# Mutations in an antibody Fv against a Campylobacterota TRX domain protein

The starting design was an antibody Fv modelled against the Spermatogenesis-associated protein 20-like TRX domain-containing protein from Campylobacterota. All structures and binding effects described here were predicted by computation, not measured. Numbering runs sequentially along each chain rather than following an antibody scheme.

Target sequence: MKFILMLFLLSEMIFGAELKWPCDYSKALLTAKKEHKLVYVLIVSDTCRWCEKFENTTLQNKKIKERVNQEFVTVLLSRDRHFIPKGFKVSPVPRHYFVDAEGNILYSSLGYRDEELFDSFMDNAQENYIKLKDQNDETSTNK

Starting design: VH: QITLKESGPTLVKPTQTLTLTCTFSGFSLSTVGVEVSWIRQPPGKALEWLALINIFDDKLNNPSLKSRLTVTKDTSKNQVVLTMTNMDPVDTATYYCARTDDTSYLDYWGQGTLVTVSS VL: DIQMTQSPSSLSTSVGDRVTITCRASQGIDNELAWYQQKPGKAPKLLIYEASRLQSGVASRFSGSGSGTDFTFTISSLQPEDVATYFCQQSYDDVLTFGQGTKLEIK

Backbone model:
Amino acid sequence: MKFILMLFLLSEMIFGAELKWPCDYSKALLTAKKEHKLVYVLIVSDTCRWCEKFENTTLQNKKIKERVNQEFVTVLLSRDRHFIPKGFKVSPVPRHYFVDAEGNILYSSLGYRDEELFDSFMDNAQENYIKLKDQNDETSTNK
Amino acid sequence: QITLKESGPTLVKPTQTLTLTCTFSGFSLSTVGVEVSWIRQPPGKALEWLALINIFDDKLNNPSLKSRLTVTKDTSKNQVVLTMTNMDPVDTATYYCARTDDTSYLDYWGQGTLVTVSS
Amino acid sequence: DIQMTQSPSSLSTSVGDRVTITCRASQGIDNELAWYQQKPGKAPKLLIYEASRLQSGVASRFSGSGSGTDFTFTISSLQPEDVATYFCQQSYDDVLTFGQGTKLEIK
Repeated sequence: MKFILMLFLLSEMIFGAELKWPCDYSKALLTAKKEHKLVYVLIVSDTCRWCEKFENTTLQNKKIKERVNQEFVTVLLSRDRHFIPKGFKVSPVPRHYFVDAEGNILYSSLGYRDEELFDSFMDNAQENYIKLKDQNDETSTNK
Repeated sequence: QITLKESGPTLVKPTQTLTLTCTFSGFSLSTVGVEVSWIRQPPGKALEWLALINIFDDKLNNPSLKSRLTVTKDTSKNQVVLTMTNMDPVDTATYYCARTDDTSYLDYWGQGTLVTVSS
Repeated sequence: DIQMTQSPSSLSTSVGDRVTITCRASQGIDNELAWYQQKPGKAPKLLIYEASRLQSGVASRFSGSGSGTDFTFTISSLQPEDVATYFCQQSYDDVLTFGQGTKLEIK
């Protein structure tokens, strides 16, 4: 009984609060480039109560789960267990980063967010990606 | 040189709305990772974090006050504005704005402005 | 919210003495703790971040240590200009909280 309970707890630590997202940011960027997607990076800690709430409520909403996985390559990084790339804050948590396949940060947020707000973050990231593409097109057409 | 300065009324009456402006220079809210926070300190008491805002207009308010607080920014003017509704004498405090950079700590603070709430 | 409890609330000591101030968090916060100095009538100044890292331009007589719940701030040899209130702040979760402060005076 105790060893089974201990194995269950270790499994939760390995995958973060029951999310089964990859923890390799560099690989996520490569995947996003191949699939023509953006990347969503969720930064957490292993004992973060608000991170656990977000993972167990907002990210379990059917529409949110479908959209985030459709539009983004998802990455979960624990500041306690994983390498956190430069440019991402590791505190306070949870932290939300939306990046393009080149690693440009398109939107960021701090804290627990409900479904309505998180859905709007995905809108904001997509809108900012379009603006970034328009800016690059404008600079490439200058003499 | 990085500077921040708070401006606004120093005296408000109970129930009125307080509006404070943080004007800063030497950095921009167009830089990813930069956040501006509002913090207050009642006379002789501990500091209390109120709210923050980032380059993307993402906002976070202290939950104990969140329905009373609004934070906005004007990046072109290097300004962040705090609005706090339904002021009460217990809200008498020195109000500071401060920034974080990529270290997530408040590394530069304004001088503060004392706001007194009384009839 | 994560409560930060400092000890002592005030301290009076002599120039050249070693000063020790403690801060305890109501839960584990890893190393996500900062120390600030606030001189009378002035805004706070960041001294230490990530529990033990000295902010640029801060004198080396200031130091910090600890992790988890128990943290210590030390001035190795008190100087006259160190008269101030010192307080800790956690940045572990998204509701930032501060200790109540320790008022440091010279005898």

Heavy-chain CDR-H2 lay along the target strand from Leu106 to Leu110 and reached Arg113, while CDR-H1 and CDR-H3 met at target Lys89. Light-chain CDR-L1 faced target Arg79 and Ser91, and CDR-L3 reached the target loops carrying Ser45, Val93 and Gly111.

## Heavy-chain Ser104 to Trp

Mutating heavy-chain Ser104 to Trp gave a far poorer predicted binder than the starting design. The serine had rested against target Ser91 and hydrogen-bonded to its backbone. No reliable pose emerged with tryptophan, possibly because its bulky ring could not fit.

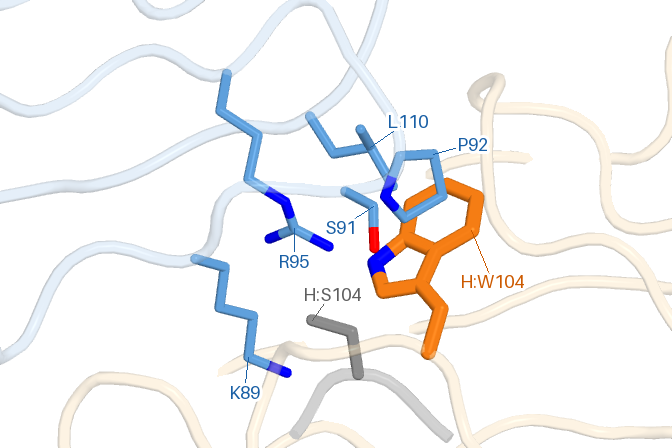
Heavy-chain Ser104 (gray) to Trp (orange), overlaid on the earlier pose, with target Lys89, Ser91 and Arg95 in blue. Throughout, dashed lines are the polar contacts of just the one model drawn; the text follows the consensus of the predictions, so the two can differ.

## Light-chain Glu32 to Asp

The candidate with light-chain Glu32 to Asp ranked higher and became the parent sequence. Aspartate kept the salt bridge to target Arg79 and the hydrogen bond to target Ser91, but packed less against them. Light-chain Asp94 also lost its bond to the target Tyr112 backbone. The contacts therefore do not explain the gain, though a shorter acid may give up less flexibility on binding.

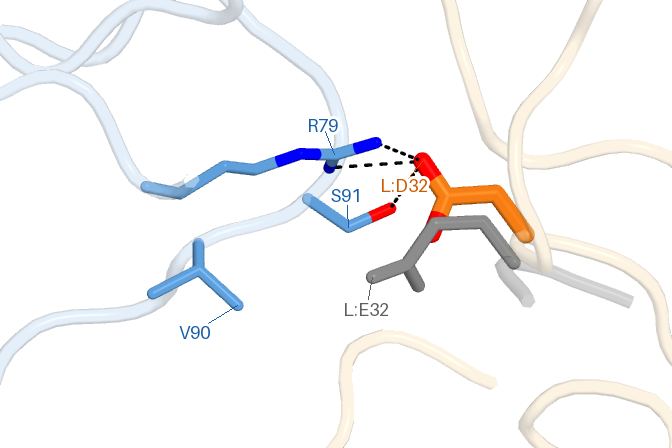
Light-chain Glu32 to Asp beside target Arg79 and Ser91.

## Light-chain Asp94 to Gln

Light-chain Asp94 to Gln produced a far better predicted binder and was carried forward. Aspartate had lain against target Leu110 and Gly111. Glutamine met target Trp50 and Gly111 and hydrogen-bonded to the Tyr112 backbone, while light-chain Asp93 gained a bond to target Trp50. Removing a charge from this fairly nonpolar patch may have mattered as much as the new contacts.

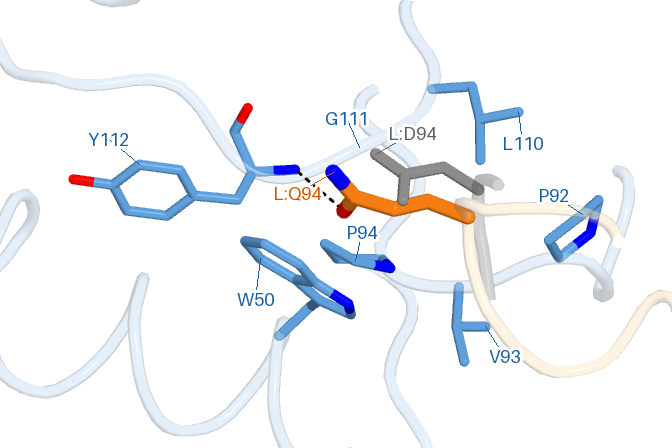
Light-chain Asp94 to Gln among target Trp50, Leu110, Gly111 and Tyr112.

## Light-chain Ser91 to Gly

With light-chain Ser91 to Gly, the candidate ranked lower than the parent sequence. Both residues only grazed target Ser91 and Pro92, so the contacts offer no explanation. Glycine may have loosened CDR-L3.

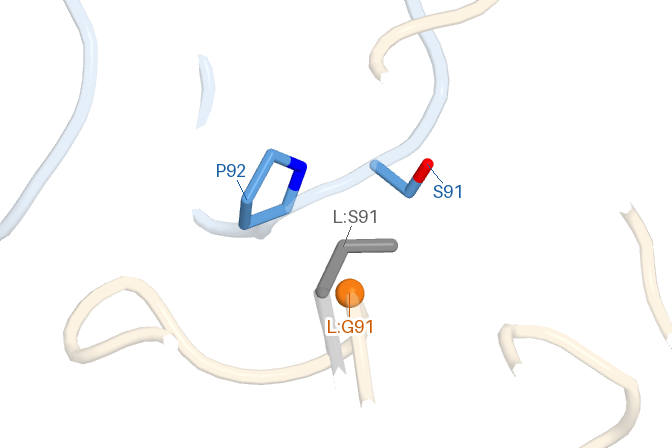
Light-chain Ser91 to Gly near target Ser91 and Pro92.

## Heavy-chain Asp102 to Phe

Heavy-chain Asp102 to Phe left the ranking about the same and was not kept. Where aspartate had just brushed target Lys89, the ring lay against Gly87, Phe88 and Lys89. The light chain also gained packing on target Thr47 and Trp50, yet the added contact brought no clear predicted benefit.

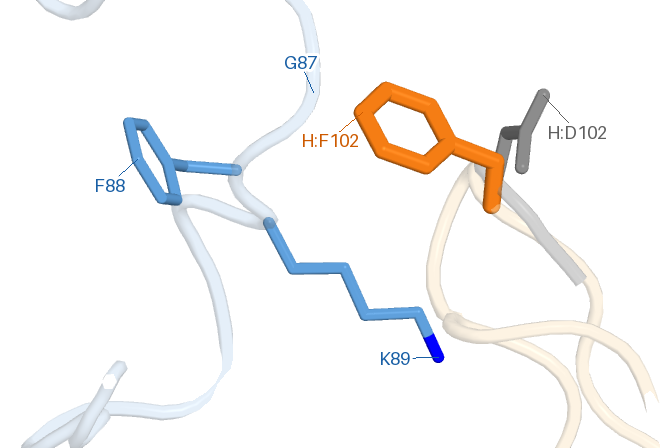
Heavy-chain Asp102 to Phe with target Gly87, Phe88 and Lys89.

## Heavy-chain Gly33 to Val

The heavy-chain Gly33 to Val candidate ranked roughly level with the parent sequence, which stayed in place. The hydrogen bond to target Lys89 came from this residue's backbone and survived the added side chain. Heavy-chain Asp58 lost its bond to the target Leu110 backbone at little apparent cost.

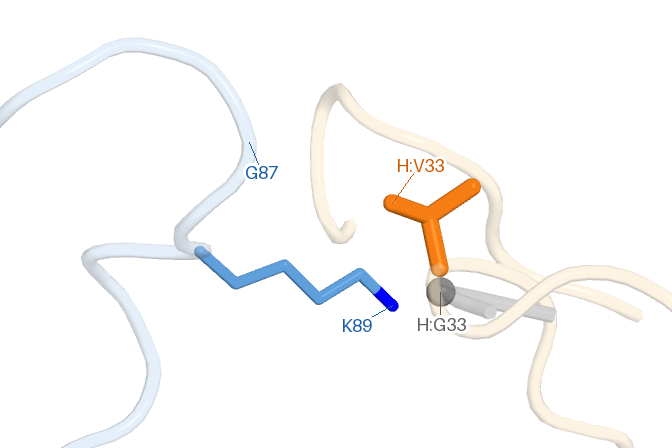
Heavy-chain Gly33 to Val near target Gly87 and Lys89.

## Heavy-chain Ser104 to Gln

Changing heavy-chain Ser104 to Gln made a poorer predicted binder. Glutamine touched target Ser91 but lost the bond to its backbone, and light-chain hydrogen bonds gained to that residue did not compensate. Together with the tryptophan result, this suggests a tight site suited to a small hydroxyl side chain.

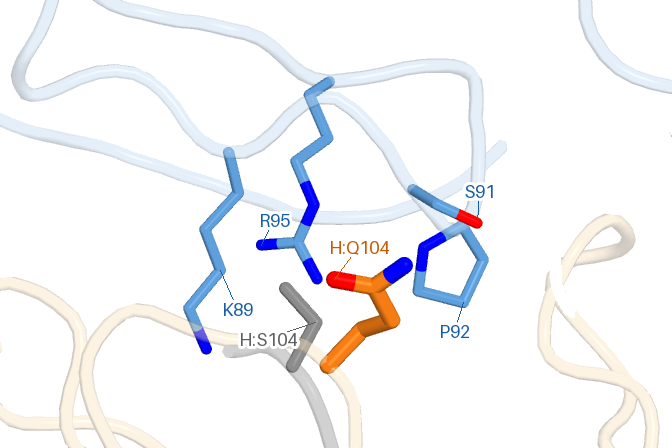
Heavy-chain Ser104 to Gln with target Lys89, Ser91, Pro92 and Arg95.

## Heavy-chain Val32 to Pro

Heavy-chain Val32 to Pro made little difference to the ranking, so valine stayed. Both side chains rested on target Ile105, which apparently accepted either compact nonpolar partner.

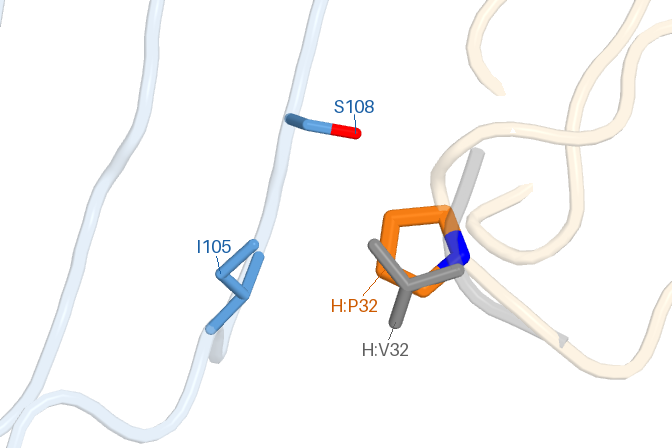
Heavy-chain Val32 to Pro beside target Ile105 and Ser108.

## Heavy-chain Asp58 to Arg

The candidate carrying heavy-chain Asp58 to Arg ranked far lower. Aspartate had formed a salt bridge with target Arg113 and hydrogen bonds to Tyr107, Ser109 and the Leu110 backbone. The variant could not be placed with confidence, but a long positive side chain would plausibly break that network and repel target Arg113.

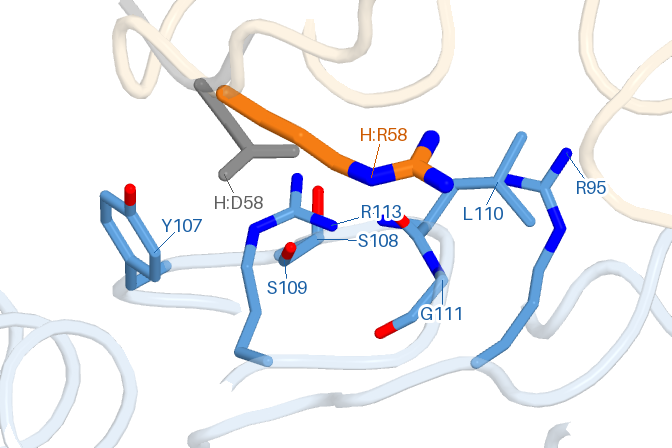
Heavy-chain Asp58 to Arg, overlaid on the earlier pose, with target Tyr107, Ser109 and Arg113.

## Heavy-chain Phe56 to Leu

Heavy-chain Phe56 to Leu yielded a much poorer predicted binder. The ring had spanned target Ile105 through Ser108, whereas leucine reached only Tyr107. Heavy-chain Val32 left target Ile105, and heavy-chain Asn54 and Asp58 lost their bonds to the target Ser108 backbone and Tyr107, respectively. New packing on target Phe121 and Trp50 did not offset this, suggesting that the ring helped seat its neighbours along the strand.

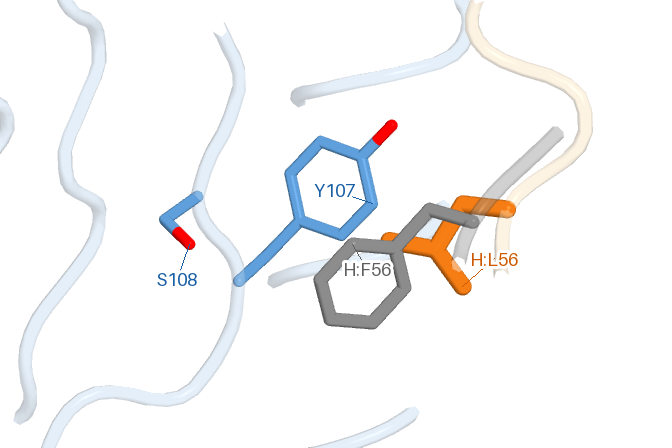
Heavy-chain Phe56 to Leu near target Tyr107 and Ser108, with the old binder overlaid on the new pose.

## Heavy-chain Leu60 to Tyr

Mutating heavy-chain Leu60 to Tyr lowered the ranking. Leucine had sat against target Leu110, while tyrosine leaned on Arg113 instead, and heavy-chain Asp58 lost its bond to the target Leu110 backbone. Giving up the hydrophobic leucine pairing probably contributed.

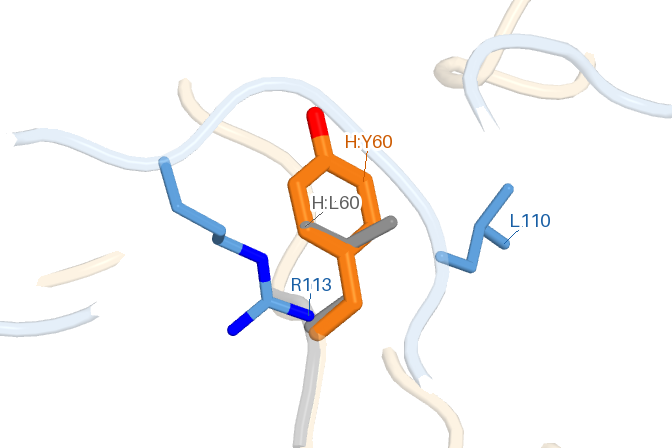
Heavy-chain Leu60 to Tyr with target Leu110 and Arg113.

## Heavy-chain Phe56 to Val

With heavy-chain Phe56 to Val, the candidate ranked far lower than the parent sequence. Like leucine, valine retained only target Tyr107, and the same neighbouring contacts disappeared despite gains at target Phe121 and Trp50. Hydrophobicity alone seemed insufficient without a broad, flat ring.

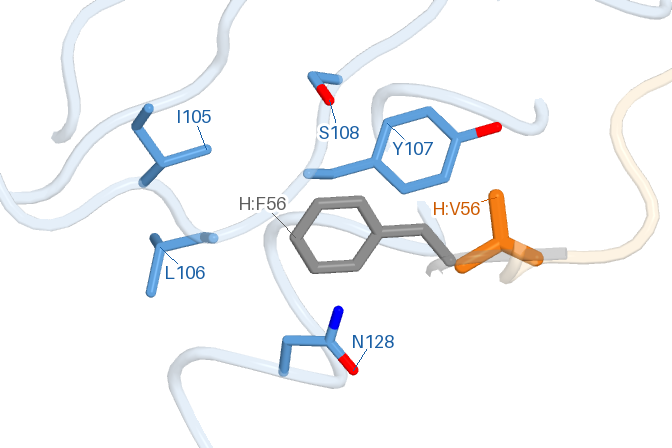
Heavy-chain Phe56 to Val along target Ile105, Leu106, Tyr107 and Ser108.

## Heavy-chain Leu106 to Phe, light-chain Ser91 to Ile and Gln94 to Ala

Combining heavy-chain Leu106 to Phe with light-chain Ser91 to Ile and Gln94 to Ala gave a better predicted binder, which became the parent sequence. Heavy-chain position 106 made no consistent target contact either way. Light-chain Ile91 packed against target Ser91, which the serine had only skimmed. Light-chain Ala94 gave up glutamine's packing and its bond to the target Tyr112 backbone, leaving only glancing contacts.

Elsewhere, heavy-chain Leu52 met target Leu110, light-chain Tyr92 packed against target Val93, and light-chain Asp32 gained a hydrogen bond to target Ser91. Heavy-chain Asp58 lost its bond to the target Leu110 backbone. A snugger overall fit is plausible, but no single mutation can be credited.

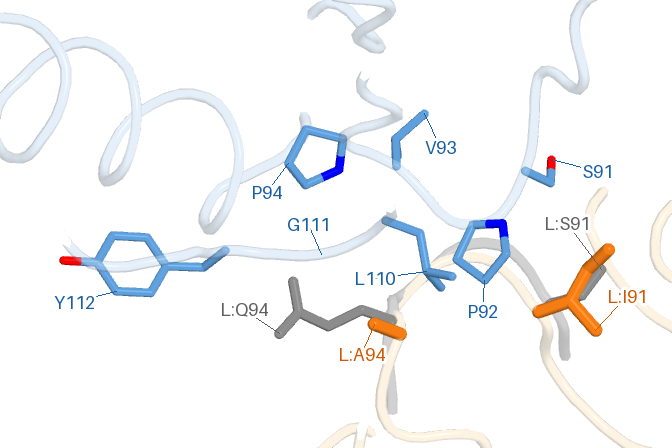
Light-chain Gln94 to Ala and Ser91 to Ile with target Ser91, Val93, Gly111 and Tyr112.

## Heavy-chain Asp58 to Tyr, light-chain Asp32 to Arg and Tyr92 to Ala

Heavy-chain Asp58 to Tyr, together with light-chain Asp32 to Arg and Tyr92 to Ala, ranked far lower. The mutations removed the acids paired with target Arg113 and Arg79, along with a ring that had covered target Ser45, Cys48, Arg79 and Val93. No dependable pose resulted, and any of these losses could have contributed.

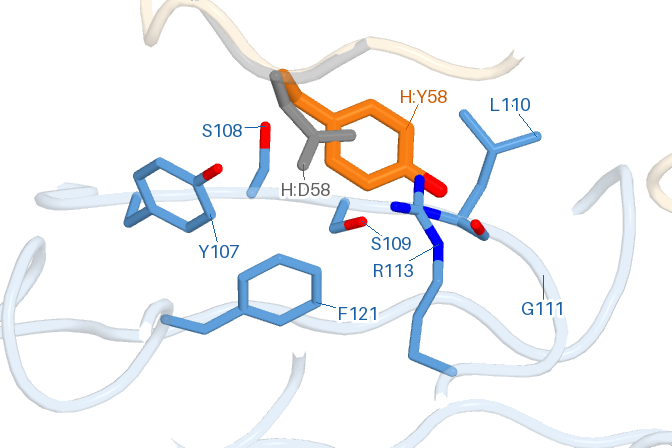
Heavy-chain Asp58 to Tyr, overlaid on the earlier pose, with target Tyr107, Ser109 and Arg113.

## Light-chain Tyr92 to Phe

Light-chain Tyr92 to Phe gave a comparable predicted binder and was not adopted. Hydrogen bonds to target Ser45, Thr47 and the Cys48 backbone vanished with the hydroxyl. The ring packing and the backbone bond to target Val93 remained, suggesting that the hydroxyl added little.

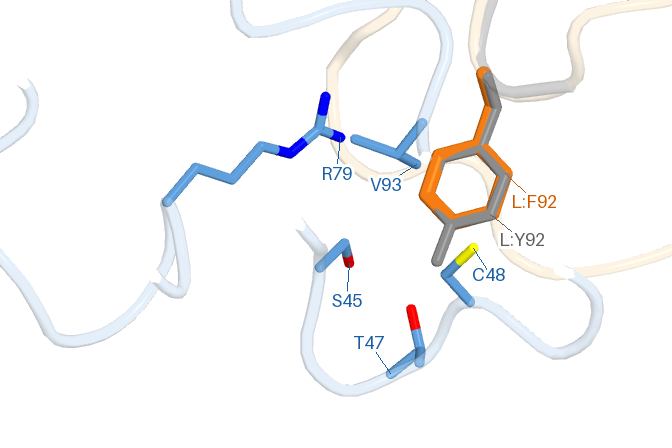
Light-chain Tyr92 to Phe among target Ser45, Thr47, Cys48, Arg79 and Val93.

## Light-chain Asp93 to Ile

After light-chain Asp93 to Ile, the ranking hardly moved and the parent sequence was retained. Aspartate had made only fringe contact with target Trp50, Pro92 and Val93. Isoleucine settled against Trp50 without an evident advantage.

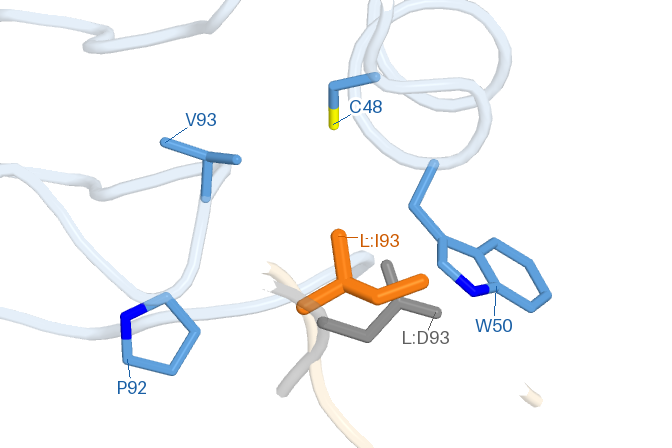
Light-chain Asp93 to Ile near target Trp50, Pro92 and Val93.

## Heavy-chain Phe56 to Tyr and Leu60 to Asp, light-chain Asp93 to Asn

The candidate combining heavy-chain Phe56 to Tyr and Leu60 to Asp with light-chain Asp93 to Asn was a poorer predicted binder. Heavy-chain Tyr56 preserved the ring's contacts, while heavy-chain Asp60 traded packing on target Leu110 for a salt bridge to Arg113. Light-chain Asn93 met target Trp50 and bonded to the Val93 backbone.

Meanwhile, heavy-chain Val32 lost target Ile105, and the heavy-chain Lys59 backbone lost its bond to target Arg113. Uncovering target Leu110 would fit the earlier result at heavy-chain position 60, but these mutations were not tested separately.

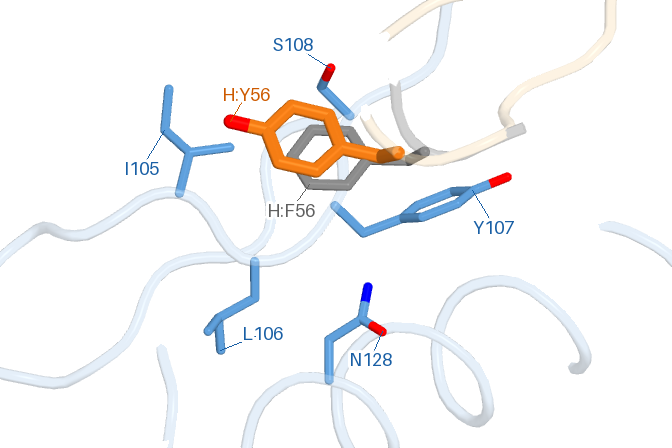
Heavy-chain Phe56 to Tyr along target Ile105, Leu106, Tyr107 and Ser108.

## What the predictions favor for this target

The best design carried heavy-chain Leu106 to Phe and light-chain Glu32 to Asp, Ser91 to Ile and Asp94 to Ala, the last by way of Gln. It was a far better predicted binder than the start, with a confidently modelled interface.

Best design: VH: QITLKESGPTLVKPTQTLTLTCTFSGFSLSTVGVEVSWIRQPPGKALEWLALINIFDDKLNNPSLKSRLTVTKDTSKNQVVLTMTNMDPVDTATYYCARTDDTSYFDYWGQGTLVTVSS VL: DIQMTQSPSSLSTSVGDRVTITCRASQGIDNDLAWYQQKPGKAPKLLIYEASRLQSGVASRFSGSGSGTDFTFTISSLQPEDVATYFCQQIYDAVLTFGQGTKLEIK

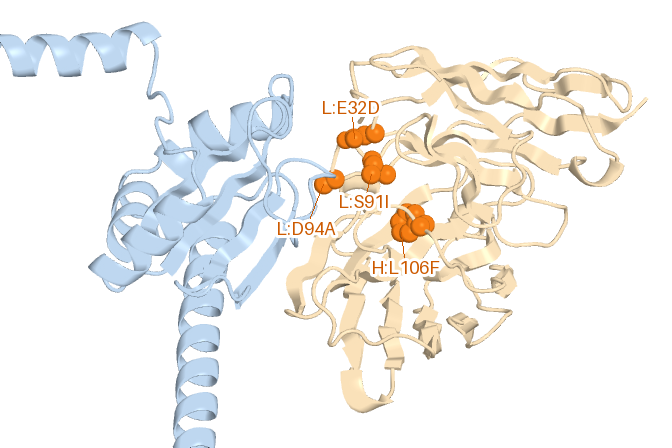
The whole complex, with the target pale blue, the binder pale orange and side chains differing from the start as orange spheres.

On the heavy chain, the predictions favor an aromatic ring at 56 across target Ile105 to Ser108, aspartate at 58 facing target Arg113, leucine at 60 against target Leu110, and a small serine at 104 bonding to the target Ser91 backbone. On the light chain, they favor a short acid at 32 beside target Arg79 and an uncharged residue at 94. Either Tyr or Phe served at light-chain 92, while isoleucine at 91 was supported only in combination.

The predictions argue against enlarging heavy-chain 104, reversing the charge at heavy-chain 58, making heavy-chain 56 aliphatic or placing glycine at light-chain 91. Extra hydrophobic contact from heavy-chain 102 or light-chain 93 offered no clear return.